The starting design is a 78-residue helical minibinder directed at endoribonuclease YbeY from Liberibacter.

Target sequence: MNVPQLYIQIAVESTAWLRINNLYVFCDKIINEALRFLFSKDRPFVVERAIEVSFLFTDSISIRELNSIWRGVDKSTNVLSFPSNFCMDSKCLSVIGDIVLAYEVIEQEAIEFQKTFENHLTHLIIHGFLHLLGYNHVNDRDACIMEELETCILANLGFSDPYEGYILF

Starting binder sequence: SYYGRALKRFLRIKASGDPEALIRLVEELAAYAEGEPNEPKRMKAMIILRFVYQEAKAGNLDKAMKIAEKFLKVAARQ

Predicted structure:
Amino acid sequence: MNVPQLYIQIAVESTAWLRINNLYVFCDKIINEALRFLFSKDRPFVVERAIEVSFLFTDSISIRELNSIWRGVDKSTNVLSFPSNFCMDSKCLSVIGDIVLAYEVIEQEAIEFQKTFENHLTHLIIHGFLHLLGYNHVNDRDACIMEELETCILANLGFSDPYEGYILF
Amino acid sequence: SYYGRALKRFLRIKASGDPEALIRLVEELAAYAEGEPNEPKRMKAMIILRFVYQEAKAGNLDKAMKIAEKFLKVAARQ
Repeated sequence: MNVPQLYIQIAVESTAWLRINNLYVFCDKIINEALRFLFSKDRPFVVERAIEVSFLFTDSISIRELNSIWRGVDKSTNVLSFPSNFCMDSKCLSVIGDIVLAYEVIEQEAIEFQKTFENHLTHLIIHGFLHLLGYNHVNDRDACIMEELETCILANLGFSDPYEGYILF
Repeated sequence: SYYGRALKRFLRIKASGDPEALIRLVEELAAYAEGEPNEPKRMKAMIILRFVYQEAKAGNLDKAMKIAEKFLKVAARQ
């Protein structure tokens, strides 16, 4: 099965996201590698010839509001994934869903986990995308499968955490 | 305001429990939201409205109504 054509929609609500030079190129590279990896491991999903993924790069206040409306939880989080079952027949396009990312939470987590901002952000984008495809971490088995995919996709993008592979003196 | 009027219409739909009326309202809200020039505001509206539409179509009317009400109350105050 051929890897689908990827269409990305991006909205940016916080100027803090300007630290990433080109969010479109950044996301496009990550999602295309995720698609390539999944198809190479015979893990295709039933999709049209094209898919669309939307990104909202926002702040902790906005994501808290969405979390409250959608899940009834009045708390900020790093990422929310909103899967979609919508197919635009006229375009042969499957709208996979939306990934919403909160700058401040991700920045603080990167510092806490001693990862670069881009490394941590890349991981969360992969994580959010796998959720849109129906992967989950409800139990240990499902979590293991999802984490293995995340680790492999990250490695192929060159995000081997230096502290995981080396002790720097 | 548009969302203020939409909220009033929604409250009547909620009282009647009419799922087809909710679906029609959500379709109209989505069409209106597509015209929003602020991309983050447009995307947030479209995310929520798509979710309400999906829940209503799946027969989860109470869940769809709850989310739609929260959305409209927030939108009407902005």

All structures and binding effects here are computed, so however plausible, they are predictions and not measurements.

The binder lays its third helix across target strands and a neighbouring helix. Binder Pro40 rests on target Ala11 and Glu13, and binder Met43 covers target Ala11, Ser54, Phe55 and Leu56. Binder Lys44 forms a salt bridge with target Glu13, hydrogen-bonds to Ser62 and lies along Leu56 and Leu66. Further on, binder Ile47 meets target Phe82 and Asp98, binder Ile48 meets target Leu66 and Ile69, binder Arg50 pairs with target Asp98, and binder Phe51 leans on target Trp70. From the fourth helix, binder Lys70 touches target Ile69 and hydrogen-bonds to the backbone of target Ser68.

Each variant carries one binder mutation and is compared with the parent sequence, the best design at that point.

## Variant 1: p.Phe71Lys

If p.Phe71Lys is made, binding to the target is likely to be far poorer. Binder Phe71, in the fourth helix, only grazes target Ile69, and lysine makes no lasting contact. Binder Lys44 loses target Ser62 and Leu66, although contacts appear elsewhere, including binder Tyr53 against target Phe86. The ring may support the binder's own helix packing, which a charged side chain could unsettle. The mutation is dropped.

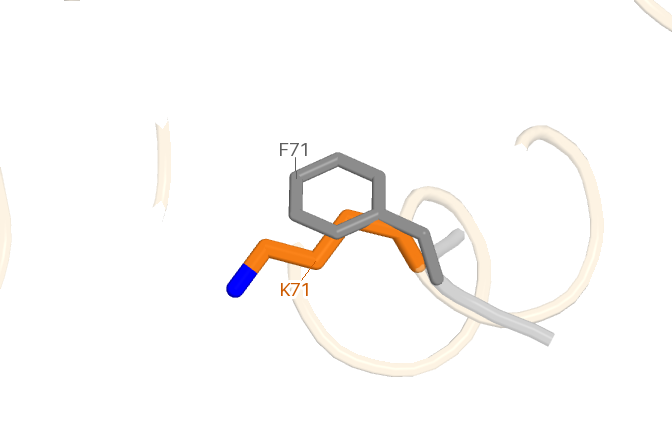
Close-up of p.Phe71Lys, with the old side chain gray and the new one orange; target residues, blue in close-ups, are too distant to appear here. Each close-up shows one of several predicted models, with close polar atoms joined by dashes; the text goes by what most predictions agree on, which may be fewer bonds.

## Variant 2: p.Met43Tyr

If the binder is edited by p.Met43Tyr, it is predicted to bind much less strongly. Tyrosine keeps target Ala11 and reaches Gln9, but gives up Ser54, Phe55 and Leu56. A rigid ring probably cannot follow the strand surface as flexible methionine does, and new contacts from binder Gln54 and Val74 do not appear to compensate. Met43 stays.

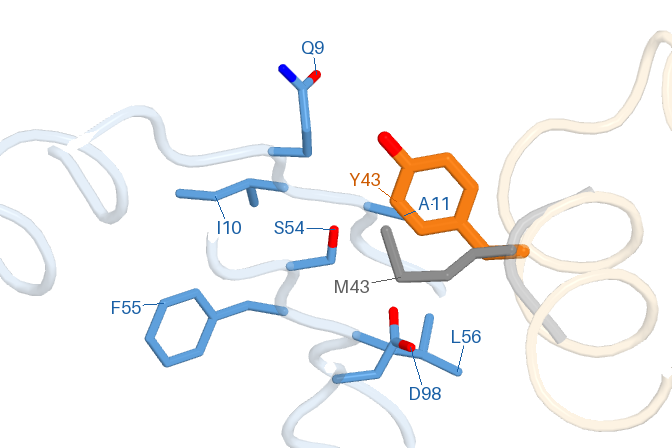
The p.Met43Tyr site beside target Gln9, Ala11, Ser54, Phe55 and Leu56.

## Variant 3: p.Phe51Val

In the p.Phe51Val variant, the binder's predicted hold on the target is stronger. Phenylalanine touches only target Trp70, whereas valine meets both Trp70 and Phe82. A compact, branched side chain may fit against these two aromatics more easily than another ring does. The mutation enters the parent sequence.

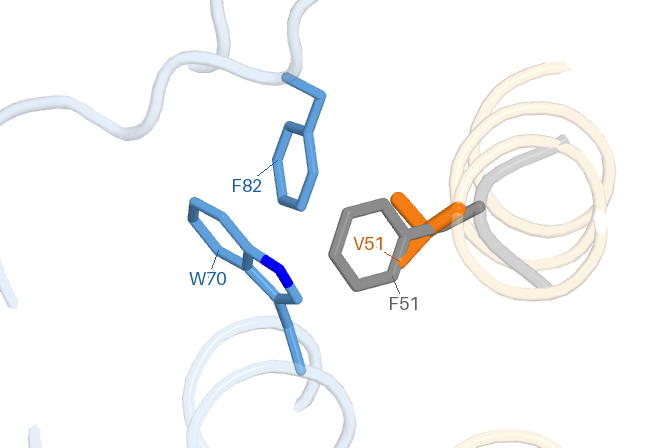
The p.Phe51Val site with target Trp70 and Phe82.

## Variant 4: p.Glu39Ser

With p.Glu39Ser, binding is likely to be poorer. Binder Glu39, near the start of the third helix, brushes target Ile10 and Ala11, while serine brushes only Ala11. So small a contact change does not readily explain the result, and the lost charge or length may matter in other ways. Glu39 is retained.

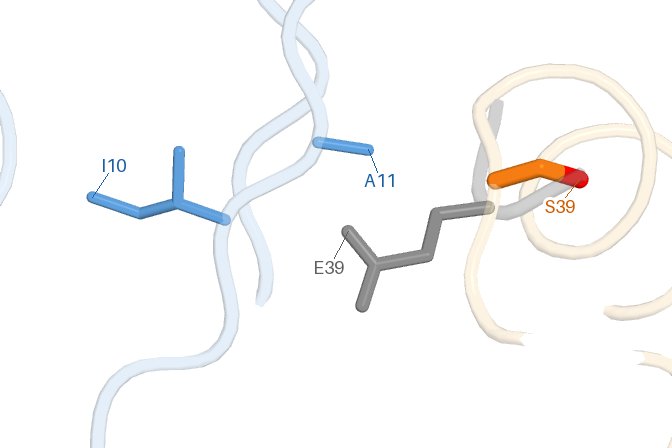
The p.Glu39Ser site near target Ile10 and Ala11.

## Variant 5: p.Arg50Lys

Edited by p.Arg50Lys, the binder is expected to bind about as strongly. In the current parent sequence, Arg50 forms a salt bridge with target Asp98, hydrogen-bonds to the Phe82 backbone and lies against Ser84. Lysine does the same, suggesting that either long, positive side chain serves here. The parent sequence is unchanged.

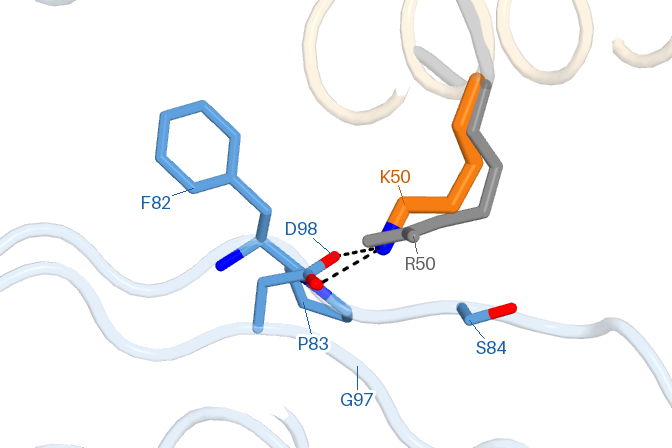
The p.Arg50Lys site with target Phe82, Ser84 and Asp98.

## Variant 6: p.Phe71Leu

In the p.Phe71Leu variant, the modelled hold is essentially unchanged. Leucine, like phenylalanine, only skims target Ile69. Set beside the lysine result, this suggests that binder position 71 needs hydrophobic bulk but not necessarily a ring. Leucine is not carried forward.

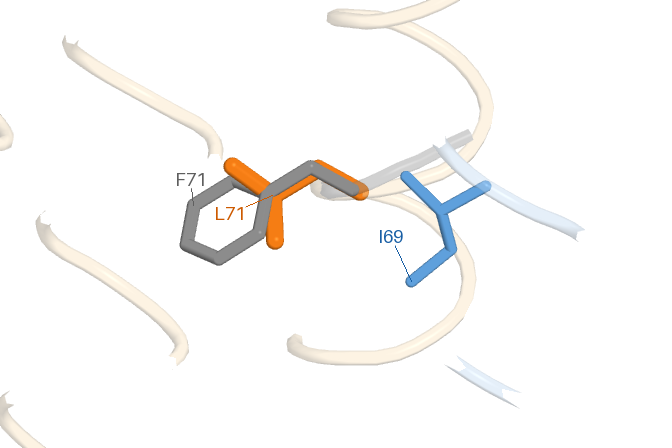
The p.Phe71Leu site next to target Ile69.

## Variant 7: p.Ile47Val

If p.Ile47Val is made, binding is likely to be comparable. Valine is one carbon smaller but still reaches target Phe82 and Asp98. Binder Pro40 and Met43 leave target Ala11, while Met43 gains target Asp98 and binder Arg50 gains a hydrogen bond to the target Pro83 backbone. These shifts may offset one another. Ile47 stays.

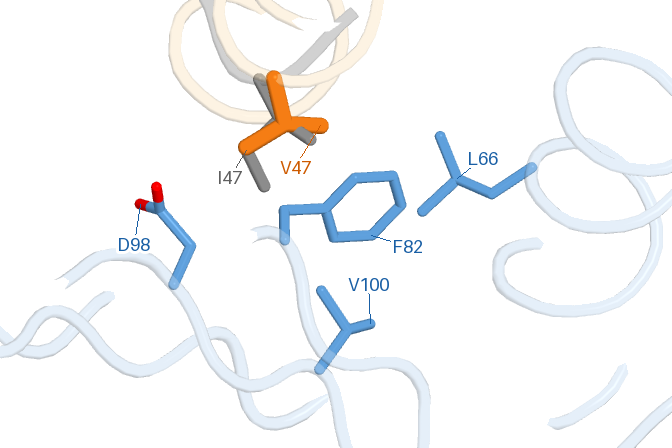
The p.Ile47Val site among target Leu66, Phe82, Asp98 and Val100.

## Variant 8: p.Lys70Arg

If the binder carries p.Lys70Arg, it is predicted to bind more strongly. In this parent sequence, binder Lys70 simply rests on target Ile69. Arginine keeps that contact, adds target Gly72, and hydrogen-bonds to the backbones of target Ser68, Ile69 and Trp70. These lie at the end of a helix, where exposed carbonyls plausibly suit the several hydrogen-bond donors of a guanidinium group. Elsewhere, binder Pro40 and Met43 lose target Ala11, and Met43 gains target Asp98. The mutation joins p.Phe51Val in the parent sequence.

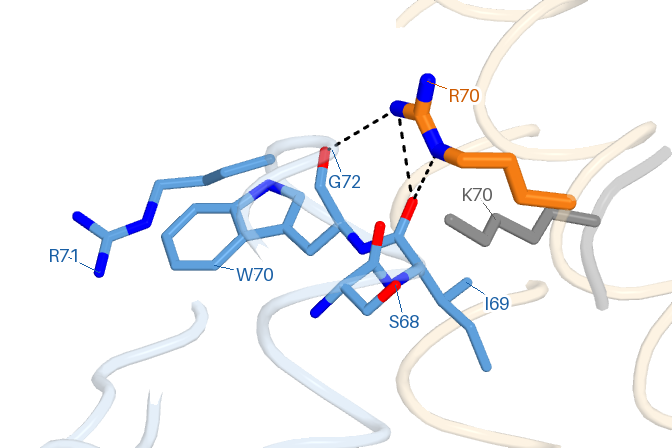
The p.Lys70Arg site alongside target Ser68, Ile69, Trp70, Arg71 and Gly72.

## Variant 9: p.Ile48Met

In the p.Ile48Met variant, the computed hold is about the same. Methionine keeps target Leu66 and Ile69 and extends to Trp70 and Phe82, but binder Arg70 loses its hydrogen bond to the target Trp70 backbone. That loss may cancel any benefit of the wider packing. The parent sequence keeps Ile48.

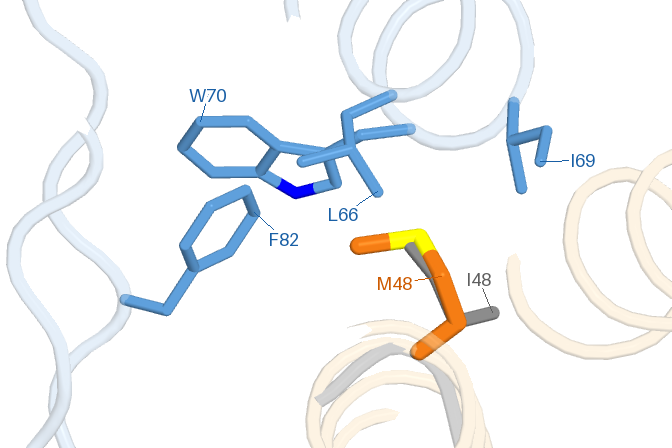
The p.Ile48Met site with target Leu66, Ile69, Trp70 and Phe82.

## Variant 10: p.Pro40Ala

With p.Pro40Ala, binding is likely to be similar. Alanine sits against target Glu13 as proline does, and binder Met43 trades target Asp98 for Ala11. The proline ring therefore seems dispensable at this early point in the helix. The mutation is not adopted.

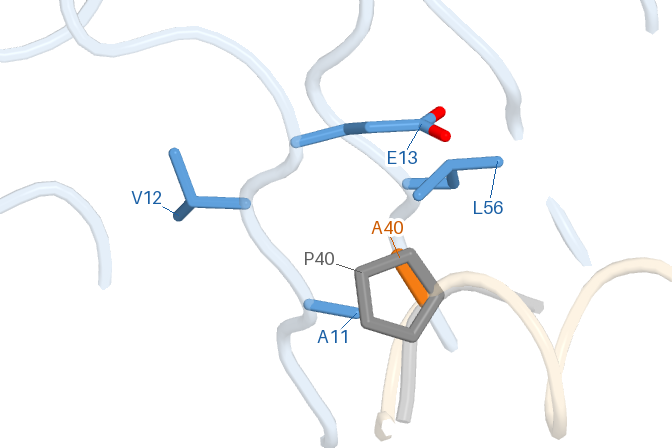
The p.Pro40Ala site near target Ala11, Val12, Glu13 and Leu56.

## Variant 11: p.Met65Lys

Edited by p.Met65Lys, the binder is predicted to bind about as strongly as before. Neither residue at this fourth-helix position makes a persistent target contact. Unlike position 71, it accepts lysine, perhaps because the charge can reach solvent. Met65 remains.

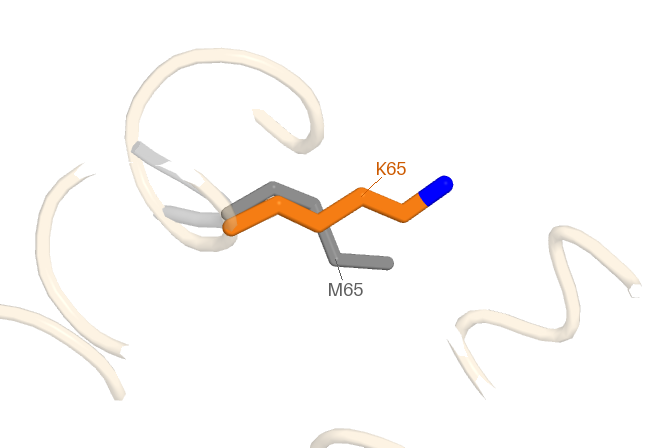
The p.Met65Lys site, with no target residue near enough to draw.

## Variant 12: p.Phe71Tyr

In the p.Phe71Tyr variant, the expected hold is much the same. Both rings make only glancing contact with target Ile69. Tyrosine preserves the largely nonpolar bulk shared by phenylalanine and leucine, consistent with a supporting role within the binder. Phe71 is kept.

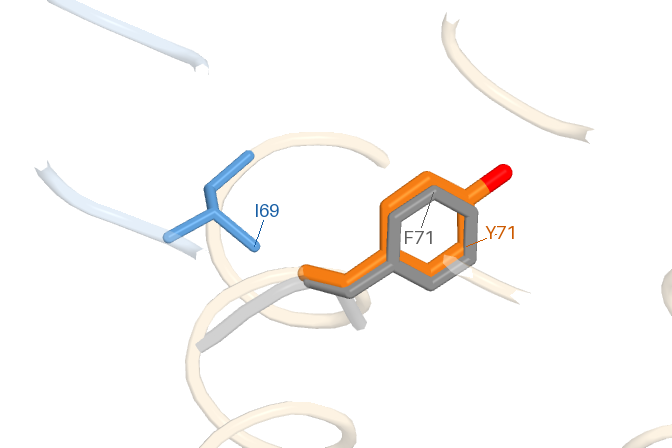
The p.Phe71Tyr site beside target Ile69.

## Variant 13: p.Val74Leu

If p.Val74Leu is made, predicted binding is comparable. Either side chain lies against Glu65 and Ile69 on the target helix, and with leucine present, binder Phe71 also settles against target Ile69. The site seems to have room for a larger aliphatic group without rewarding it. Val74 stays.

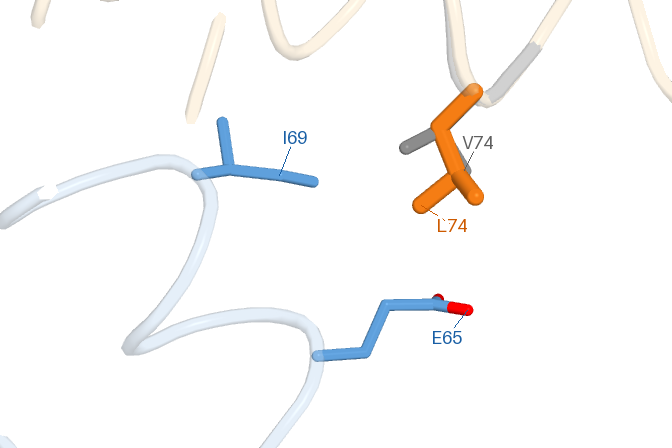
The p.Val74Leu site with target Glu65 and Ile69.

## Variant 14: p.Arg50Lys

If p.Arg50Lys is applied to the parent sequence that now includes Arg70, the binder is expected to bind about as strongly. Lysine again preserves the salt bridge to target Asp98, the hydrogen bond to the Phe82 backbone and the contact with Ser84. It also reaches target Phe86, with no evident benefit. Arg50 is retained.

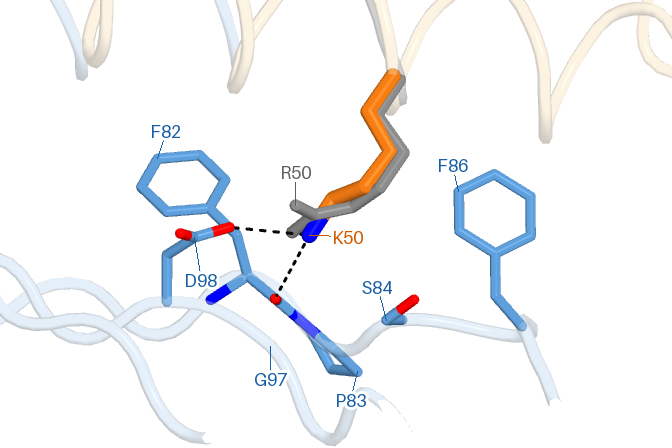
The p.Arg50Lys site with target Phe82, Ser84, Phe86 and Asp98.

## Variant 15: p.Ile67Arg

In the p.Ile67Arg variant, the predicted hold is far weaker. Binder Ile67, in the fourth helix, lies against target Trp70. Arginine keeps that contact and hydrogen-bonds to the same residue's backbone, and binder Val51 also gains contact with it. However, binder Arg70 loses its own bond to that backbone, and binder Gln54 loses one to the target Pro83 backbone. The two arginines may compete for one site, and a charge may be costly where isoleucine provides nonpolar packing. The mutation is dropped.

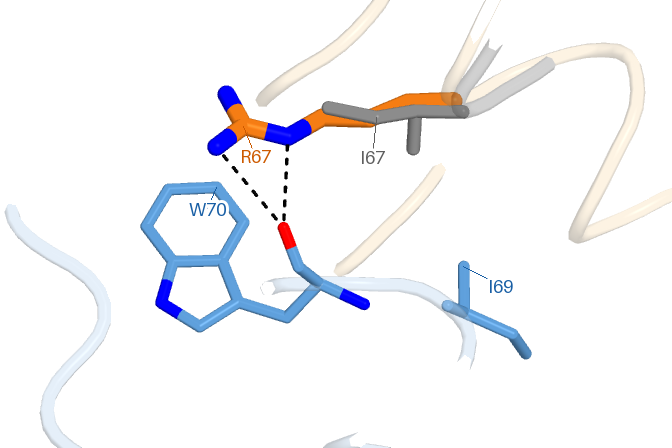
The p.Ile67Arg site next to target Ile69 and Trp70.

## Variant 16: p.Phe10Tyr

With p.Phe10Tyr, binding is likely to be comparable. This position lies in the binder's first helix, and neither ring stays in touch with the target. The added hydroxyl appears to be tolerated, but it is not carried forward.

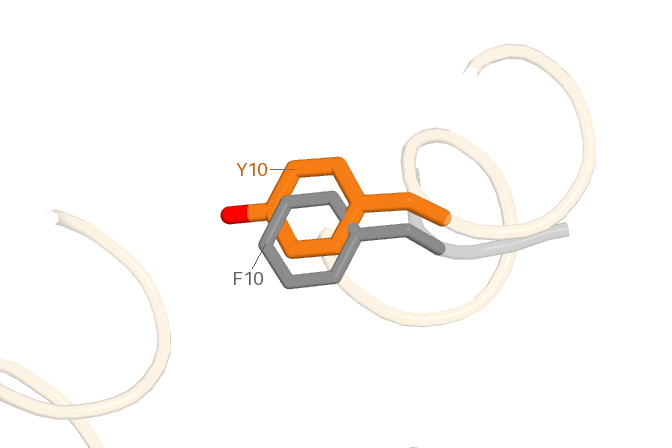
The p.Phe10Tyr site, with no target residue within drawing range.

## Variant 17: p.Glu39Ser

If p.Glu39Ser is made with Arg70 now in place, the binder is predicted to bind much less strongly. Here binder Glu39 rests against target Ala11, whereas serine has no stable target contact, and binder Met43 also loses target Asp98. The penalty is larger than in the earlier parent sequence, possibly because glutamate now has a firmer contact to lose. Glu39 stays.

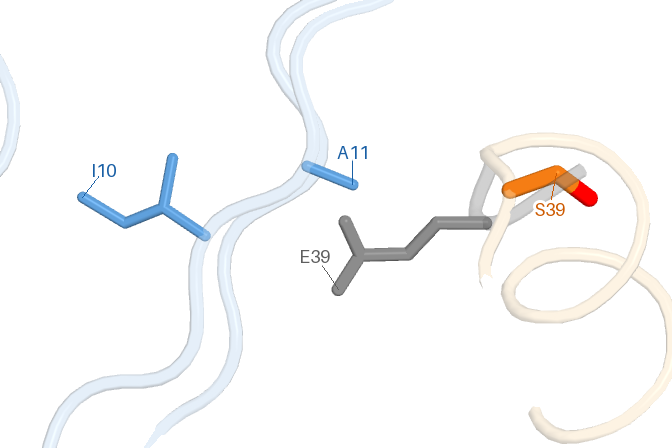
The p.Glu39Ser site beside target Ile10 and Ala11.

## Variant 18: p.Ile48Tyr

In the p.Ile48Tyr variant, the modelled hold is far weaker. Tyrosine retains target Leu66 and Ile69 and adds a hydrogen bond to Glu65, but contacts shift along the binder helix. Binder Lys44 loses its bond to target Ser62, and binder Glu39 leaves target Ala11. Binder Pro40 gains target Ala11, while binder Met43 exchanges target Asp98 for Gln9 and Ala11. Since methionine is tolerated here, the bulky, rigid ring probably disturbs how the helix sits. The mutation is dropped.

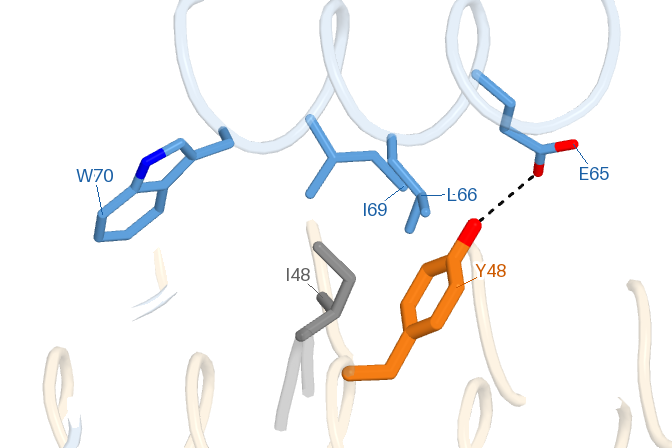
The p.Ile48Tyr site among target Glu65, Leu66, Ile69 and Trp70.

## The resulting design

The best design is variant 8, which carries p.Phe51Val and p.Lys70Arg. It is predicted to bind far better than the starting design, and its interface is modelled with confidence.

Final binder sequence: SYYGRALKRFLRIKASGDPEALIRLVEELAAYAEGEPNEPKRMKAMIILRVVYQEAKAGNLDKAMKIAERFLKVAARQ

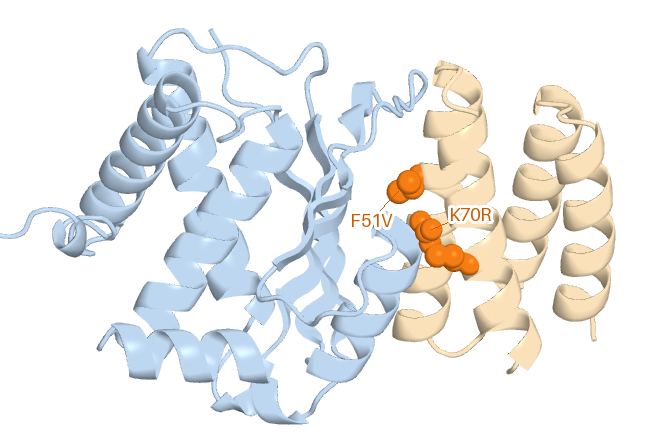
The whole final complex, with the target pale blue, the binder pale orange and the side chains that differ from the start as orange spheres.

## What this target wants from a binder

The predictions favor a third helix with compact or flexible nonpolar side chains at the centre of the interface. Binder Met43 covers the target strand from Ser54 to Leu56, isoleucine or valine at 47 meets target Phe82 and Asp98, and isoleucine or methionine at 48 meets target Leu66 and Ile69. At binder position 51, valine against target Phe82 is preferred to phenylalanine.

Around this centre, they favor long, positive side chains: binder Lys44 at target Glu13 and Ser62, arginine or lysine at 50 for target Asp98, and arginine at 70 for the target backbone from Ser68 to Trp70. Binder Gln54 adds hydrogen bonds to the backbones of target Pro83 and Asn85. The case for binder Lys44 and Gln54 rests on contacts alone, as neither is varied. The predictions also support keeping binder Glu39 near target Ala11, binder Ile67 on target Trp70, valine or leucine at 74, and phenylalanine, leucine or tyrosine at 71.

They disfavor tyrosine at binder positions 43 and 48, serine at 39, arginine at 67 and lysine at 71. An added contact does not by itself improve predicted binding, particularly when neighbouring residues lose their hydrogen bonds, and a residue that hardly reaches the target can still matter.